# Shaping a nanobody against ribonuclease VapC

The target, bacterial ribonuclease VapC: MIILDTNVLSELLRPAPEPRVEQWLSAQDGLNVYLTSISEAELRYGLAIMGNGKRRAALVDAVDSILREDLAGRILPFDSAAAQSYAAISAARRSAGRPIAQADCQIASIAHTRGASVATRNTPDFEGCEIDLINPWTTA

The starting nanobody: QLQLVESGGGLVQAGGSLRLSCTASGSPHVMGWFRQGPGKEREFVAVIVRAGGKTYYVDSVKGRFTISRDNAKNTLYLQMNSLKSEDTAVYYCAADSLVPDGPDYWGKGTRVTVSS

Folding the sequences together gives this model.
Amino acid sequence: MIILDTNVLSELLRPAPEPRVEQWLSAQDGLNVYLTSISEAELRYGLAIMGNGKRRAALVDAVDSILREDLAGRILPFDSAAAQSYAAISAARRSAGRPIAQADCQIASIAHTRGASVATRNTPDFEGCEIDLINPWTTA
Amino acid sequence: QLQLVESGGGLVQAGGSLRLSCTASGSPHVMGWFRQGPGKEREFVAVIVRAGGKTYYVDSVKGRFTISRDNAKNTLYLQMNSLKSEDTAVYYCAADSLVPDGPDYWGKGTRVTVSS
Repeated sequence: MIILDTNVLSELLRPAPEPRVEQWLSAQDGLNVYLTSISEAELRYGLAIMGNGKRRAALVDAVDSILREDLAGRILPFDSAAAQSYAAISAARRSAGRPIAQADCQIASIAHTRGASVATRNTPDFEGCEIDLINPWTTA
Repeated sequence: QLQLVESGGGLVQAGGSLRLSCTASGSPHVMGWFRQGPGKEREFVAVIVRAGGKTYYVDSVKGRFTISRDNAKNTLYLQMNSLKSEDTAVYYCAADSLVPDGPDYWGKGTRVTVSS
């Protein structure tokens, strides 16, 4: 199970994604690739703050189609089990003098609860969360 | 870099028809047409979503213009019927990022002139 961080999702949604990231995704079993509701919220928020109009409506429809069809059933919630991991991870990072951003901690907590890896461009943001990390930009 | 190359512009009589094409070097999720008339700002004309083929038009071209795409050829089309002098403009092919921090991609444009 591999959970995509928001920056990996954002790259894959560009009209011309980085070839290394596309190749990495193509090598994965599509049934093992997941998102979180945290990354979905960030993506939808980015569209919501754009100017209103028919172009924005088309972008919303494109995102809905991708999430409903390509990732159906593979968008993981931040649930009670993840909340328990969140408390432990957030407290450990605070104690180490390396506080973790709330959204990153929520993603890490979902991954920790599920025994999943996290794919991200920013692997240092997830250090010390007791999860396996993959950087698709640098992984051969 | 995504590249967009328009073709099909030209001179046409009012009431006539013209078909614009745009070839993309990738497969964008959302593609569309904009236009800029003499002394005017660039305005939205039409957009099509790759998945499901949903389309949106500016009201002034509804029923006269049809946007379509061939995903196998990465080619966008604009069929323009019942052309009016007010349709005279440079027509631009565009592709959008699905994220707000991504760049928009534009072609160089193709000129359409509608004579009376």

The site is mostly helical. Target residues Leu13, Leu59, Ala62, Val63 and Ile66 form a hydrophobic patch, bordered by charged Arg55, Asp61, Glu69 and Asp70. The target also offers Ser10, a loop carrying Arg14 and Pro15, and a stretch from Gly46 to Met50.

Numbering runs sequentially along each chain and follows no antibody scheme. All structures and binding effects here are computed rather than measured, and may be mistaken.

## The central helix and its borders

In your view, is the mutant with His29→Arg, Val49→Thr, Ala51→Ser and Ser97→Ala a gain or a loss for binding?

Prediction: Seemingly a large loss. Originally, binder His29 rests against target Ile66, and binder Val49 against target Ala58 and Ala62. The mutant cannot be placed reliably, so contacts cannot explain the result. The starting design remains the current lead.

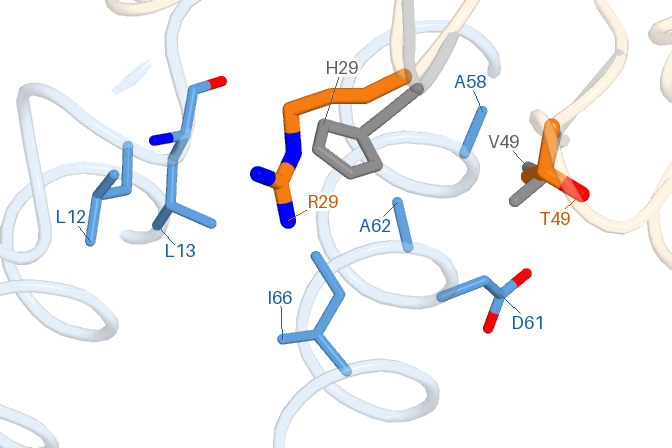
His29→Arg and Val49→Thr overlaid on the earlier pose near target Ala62 and Ile66, with old side chains gray, new ones orange and target residues blue. Here and below, any dashes link polar atoms that lie close in one sampled model; the text counts only contacts that most of the models share.

Do Asp96→Leu and Val99→Gln weaken or strengthen the binder's grip?

Prediction: They strengthen it. Leu96 still touches target Arg55 but gives up aspartate's salt bridge and its contact with target Leu59. Gln99 adds a hydrogen bond to target Ser10, which valine's side chain cannot make, and binder Pro100 gains contact with target Ile49 and Met50. These gains may outweigh the losses. Both swaps carry forward.

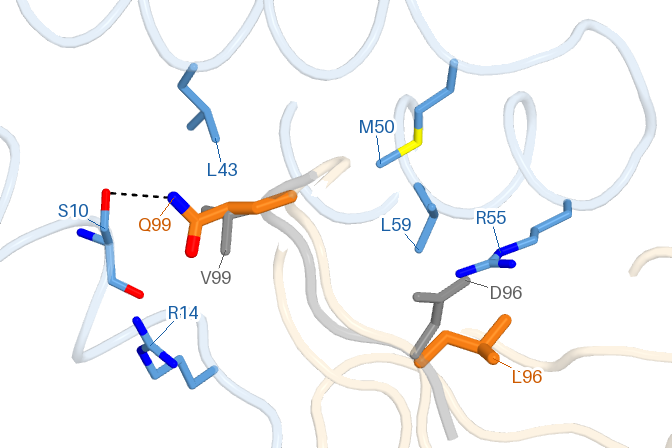
Asp96→Leu and Val99→Gln, with target Ser10, Arg55 and Leu59.

True or false: relative to the current lead, Val49→Thr, Ala51→Ser, Lys54→Arg and Gly102→His would favor binding?

Prediction: True. Binder Arg54 keeps the salt bridge to target Asp61 and reaches Ser65, despite nearing the target's like-charged Arg68. Ser51 and His102 add hydrogen bonds to target Glu69 and Arg14, respectively, while Thr49 keeps target Ala62 but leaves Ala58. The added polar contacts plausibly help, though no swap is isolated. All four are kept.

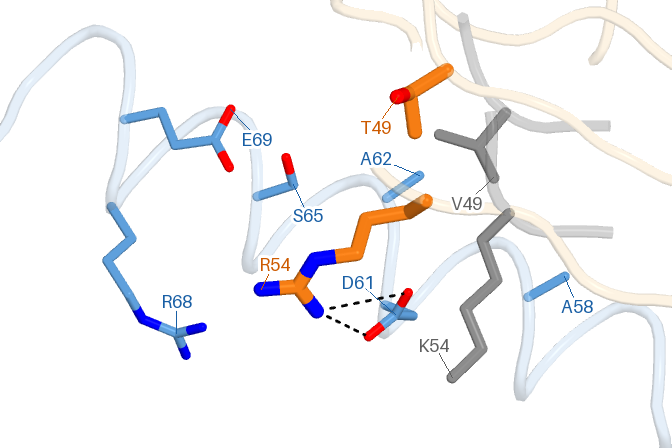
Lys54→Arg and Val49→Thr, with target Asp61, Ala62, Ser65 and Arg68.

## Around target Ser10, Pro15 and Met50

Weaker or stronger: the binder with Pro100→Ser and Pro103→Ile?

Prediction: Neither; it is about the same. Ser100 retains target Met50 but loses proline's contacts with Gly46 and Ile49, while binder position 103 only grazes target Pro15 either way. New contact between binder His102 and target Ser10 may compensate. Neither swap is kept.

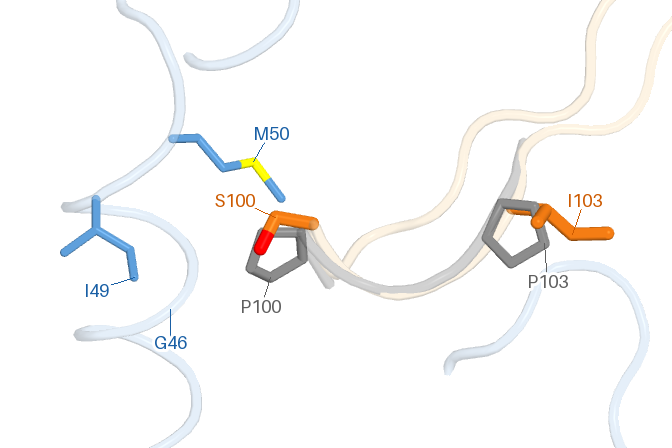
Pro100→Ser and Pro103→Ile, with target Gly46, Ile49 and Met50.

Up, down or flat: binding after Ser97→Ala and Gln99→Val?

Prediction: Down. Ala97 meets target Pro15 as serine does. Val99 still touches target Ser10 but cannot reproduce glutamine's hydrogen bonding, a possible cause of the drop. Binder Ser51 also loses its bond to target Glu69. The current lead stands.

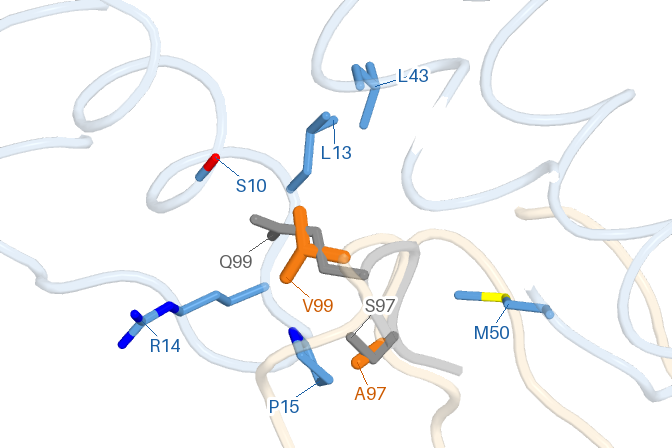
Gln99→Val and Ser97→Ala, with target Ser10 and Pro15.

Is the mutant with Pro28→Glu and Pro100→Ala a gain or a loss?

Prediction: Seemingly a large loss. Glu28 keeps target Pro15 and adds a hydrogen bond to the backbone of target Ala16, but Ala100 loses target Gly46 and Ile49. Removing two rigid prolines may also loosen the binder's loops. The mutant is dropped.

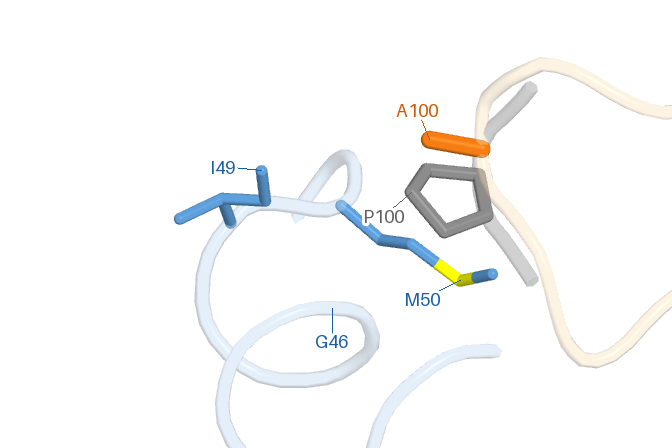
Pro100→Ala, with target Gly46, Ile49 and Met50.

Do His29→Arg and Ser97→Ala weaken or strengthen the grip?

Prediction: They strengthen it. Arg29 preserves histidine's hydrogen bond to the backbone of target Leu12 and its contact with Leu13, but leaves Ile66. Ala97 stays against target Pro15, and binder His102 takes over target Ser10 from Gln99. These exchanges do not clearly explain the gain.

Both swaps are kept. The current lead now holds every swap from the first mutant, so their effect appears to depend on the surrounding sequence.

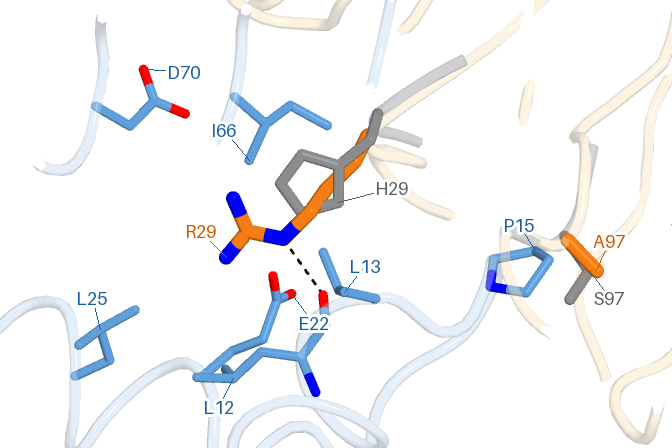
His29→Arg and Ser97→Ala, with target Leu12, Leu13, Pro15 and Ile66.

## The hydrophobic patch and neighboring loop

True or false: Leu98→Trp and Gln99→Tyr would favor binding?

Prediction: False; they would strongly disfavor it. Trp98 keeps leucine's partners, target Leu13 and Val63, and adds Leu43, Ala62 and Ile66. Tyr99 presses against target Ser10 and Leu43, which glutamine only brushes. More contact need not mean a better fit, and these bulky rings may crowd the interface. The current lead stays.

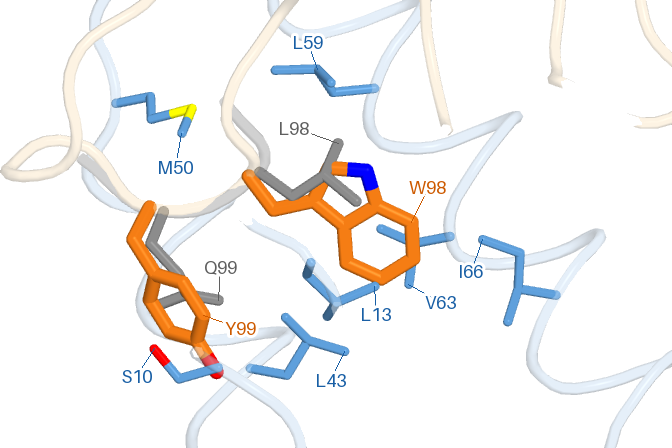
Leu98→Trp and Gln99→Tyr, with target Ser10, Leu13, Leu43 and Val63.

Weaker or stronger: the binder with Pro28→Thr, Thr49→Val, Gln99→Val and His102→Gln?

Prediction: Much weaker. Thr28, Val49 and Val99 gain contact with target Pro15, Ile66 and Ser10, respectively. However, Gln102 lacks histidine's hydrogen bonds to target Ser10 and Arg14, and binder Arg54 loses its salt bridge to target Asp61. The extra packing seems a poor trade for those polar links. None of the swaps is kept.

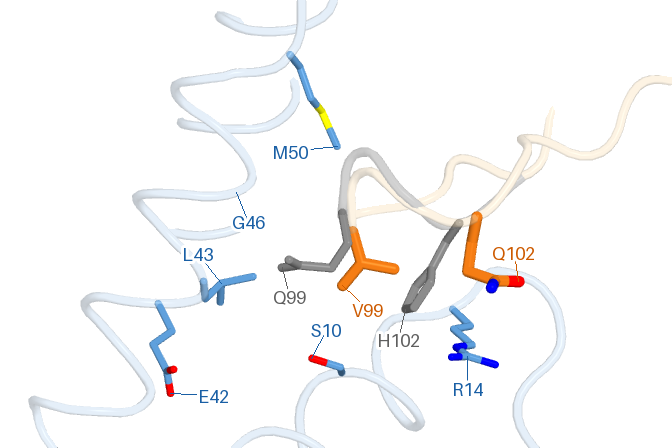
Gln99→Val and His102→Gln, with target Ser10 and Arg14.

Up, down or flat: binding after Thr49→Val, Ala97→Ser, Pro100→Ala and His102→Gly?

Prediction: Far down. Binder positions 49 and 97 keep their partners, but Ala100 loses target Ile49, and Gly102 has no side chain to hold target Ser10 and Arg14. Those losses probably matter, even though binder Gln99 bonds to Ser10 again. The current lead is unchanged.

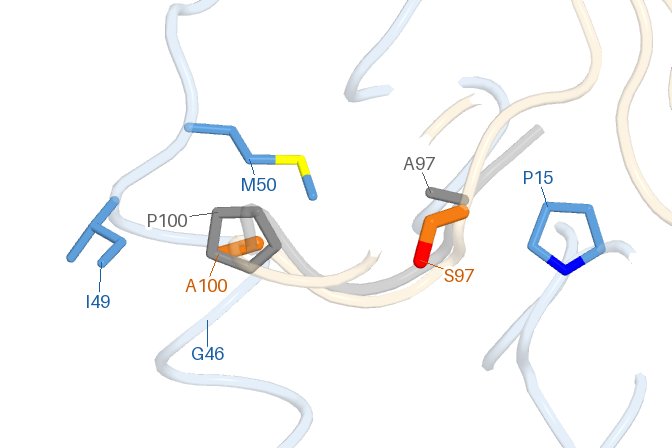
Pro100→Ala and Ala97→Ser, with target Pro15, Gly46, Ile49 and Met50.

## The edges of the site

Is the mutant with Arg29→Glu and Thr55→Pro a gain or a loss?

Prediction: Seemingly a gain. Glu29 loses the backbone bond to target Leu12 and sits near the target's like-charged Asp70, yet it touches Ile66 as well as Leu13. Binder Thr49 also reaches Ile66, Leu98 meets target Leu59, and binder Ser51 bonds to Asp70. Thr55 only skims target Asp61 and Pro55 makes no lasting contact, so any benefit from proline is probably through backbone shape. Both swaps carry forward.

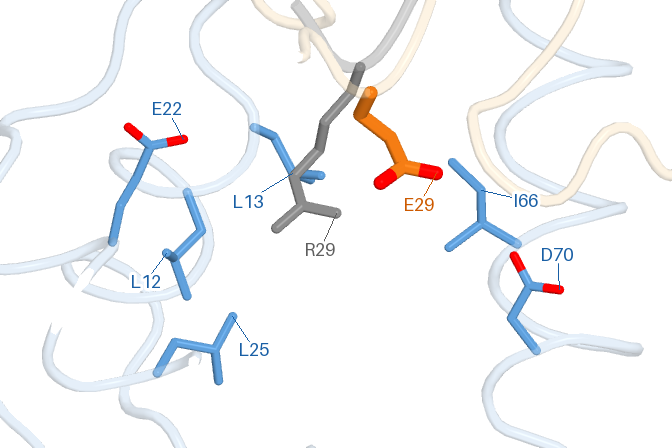
Arg29→Glu, with target Leu12, Leu13, Ile66 and Asp70.

Do Gln99→Val and Pro100→Ala weaken or strengthen the grip?

Prediction: They weaken it. In the current lead, Gln99 hydrogen-bonds to target Ser10, and Pro100 lies against target Gly46, Ile49 and Met50. Valine forfeits the bond, and the smaller alanine scarcely reaches Met50. Either loss could contribute, and neither swap is kept.

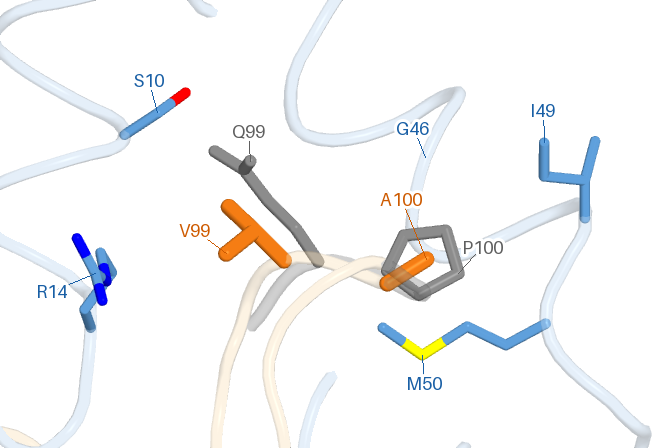
Gln99→Val and Pro100→Ala, with target Ser10, Gly46, Ile49 and Met50.

True or false: Leu96→Ile, Pro103→Asn, Asp104→Gly and Tyr105→Pro would favor binding?

Prediction: False; they would sharply disfavor it. In the current lead, Leu96 touches target Leu59, Asp104 forms a salt bridge with target Arg55, and Tyr105 covers target Pro15 and Ala16. The mutant has no dependable modelled placement, so the cause is uncertain, though removing both the charge and the aromatic ring could unseat this loop. It is discarded.

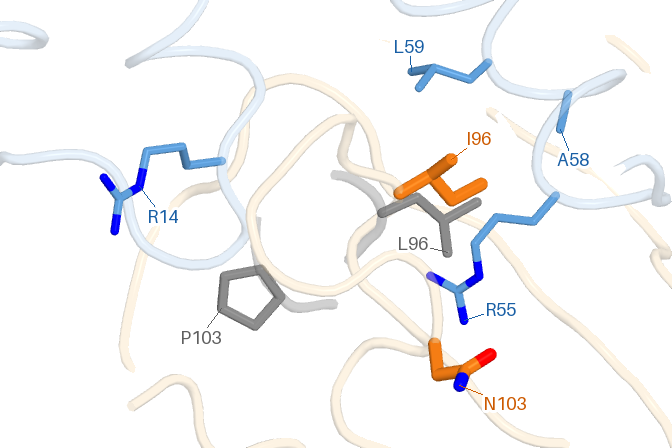
Leu96→Ile and Pro103→Asn, with target Arg14, Arg55 and Leu59.

Weaker or stronger: the binder with Glu29→His and Pro100→Ala?

Prediction: Weaker. His29 removes the negative charge near target Asp70 but loses contact with target Ile66, and binder Ser51 switches from Asp70 to target Glu69. Ala100 again sheds most of proline's packing, so histidine cannot be singled out. The current lead holds.

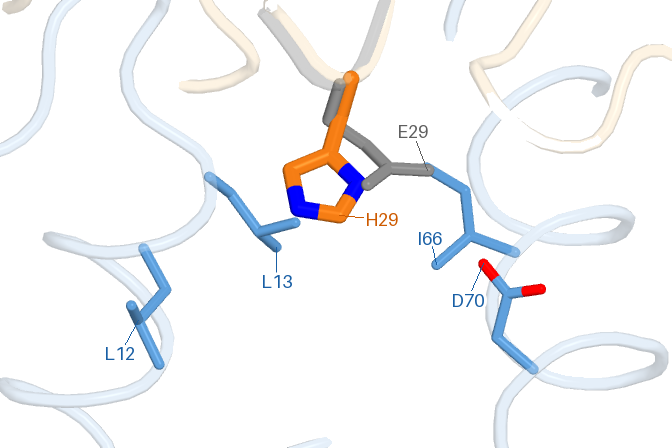
Glu29→His, with target Leu13, Ile66 and Asp70.

Up, down or flat: binding after Val47→Ile and Asp104→Gln?

Prediction: Down. The larger Ile47 reaches target Leu59 as well as Ala58, but neutral Gln104 cannot keep aspartate's salt bridge to target Arg55. That charge pair may be worth more than the added packing. Neither swap is kept.

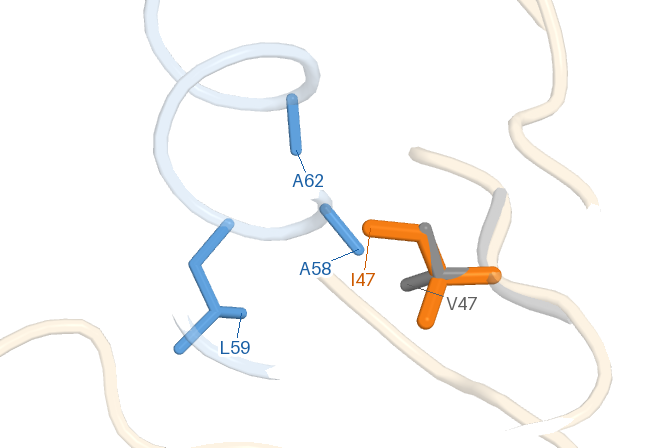
Val47→Ile, with target Ala58, Leu59 and Ala62.

## The whole interface

The best design overall: QLQLVESGGGLVQAGGSLRLSCTASGSPEVMGWFRQGPGKEREFVAVITRSGGRPYYVDSVKGRFTISRDNAKNTLYLQMNSLKSEDTAVYYCAALALQPDHPDYWGKGTRVTVSS

It carries His29→Glu, Val49→Thr, Ala51→Ser, Lys54→Arg, Thr55→Pro, Asp96→Leu, Ser97→Ala, Val99→Gln and Gly102→His. Its interface is modelled with confidence, and it is predicted to bind far better than the starting nanobody.

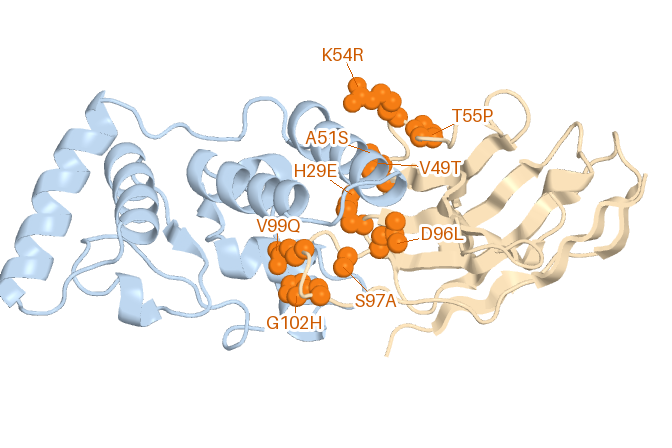
The final complex, with the target pale blue, the binder pale orange and side chains that differ from the start as orange spheres.

What does VapC want from a binder? Every mutant combines swaps, so preferences at single positions are inferences. The predictions favor moderately sized nonpolar side chains at the center: binder Leu96 and Leu98 against the hydrophobic patch, and Pro100 against target Gly46, Ile49 and Met50. Binder Pro28, Ala97 and Tyr105 surround target Pro15.

At the rim, they favor polar partners: Gln99 for target Ser10, His102 for target Arg14, Ser51 for target Asp70, Arg54 for target Asp61 and Asp64, and Asp104 for target Arg55. Binder position 29 accepts either charge while touching target Leu13.

The predictions disfavor paired bulky aromatics at binder positions 98 and 99, and combinations that remove Pro28, His102 or Asp104, or return position 99 to valine. Every mutant with Ala100 also fares worse, although one with Ser100 is tolerated. Above all, they favor adding packing only where the surrounding hydrogen bonds and salt bridges largely survive.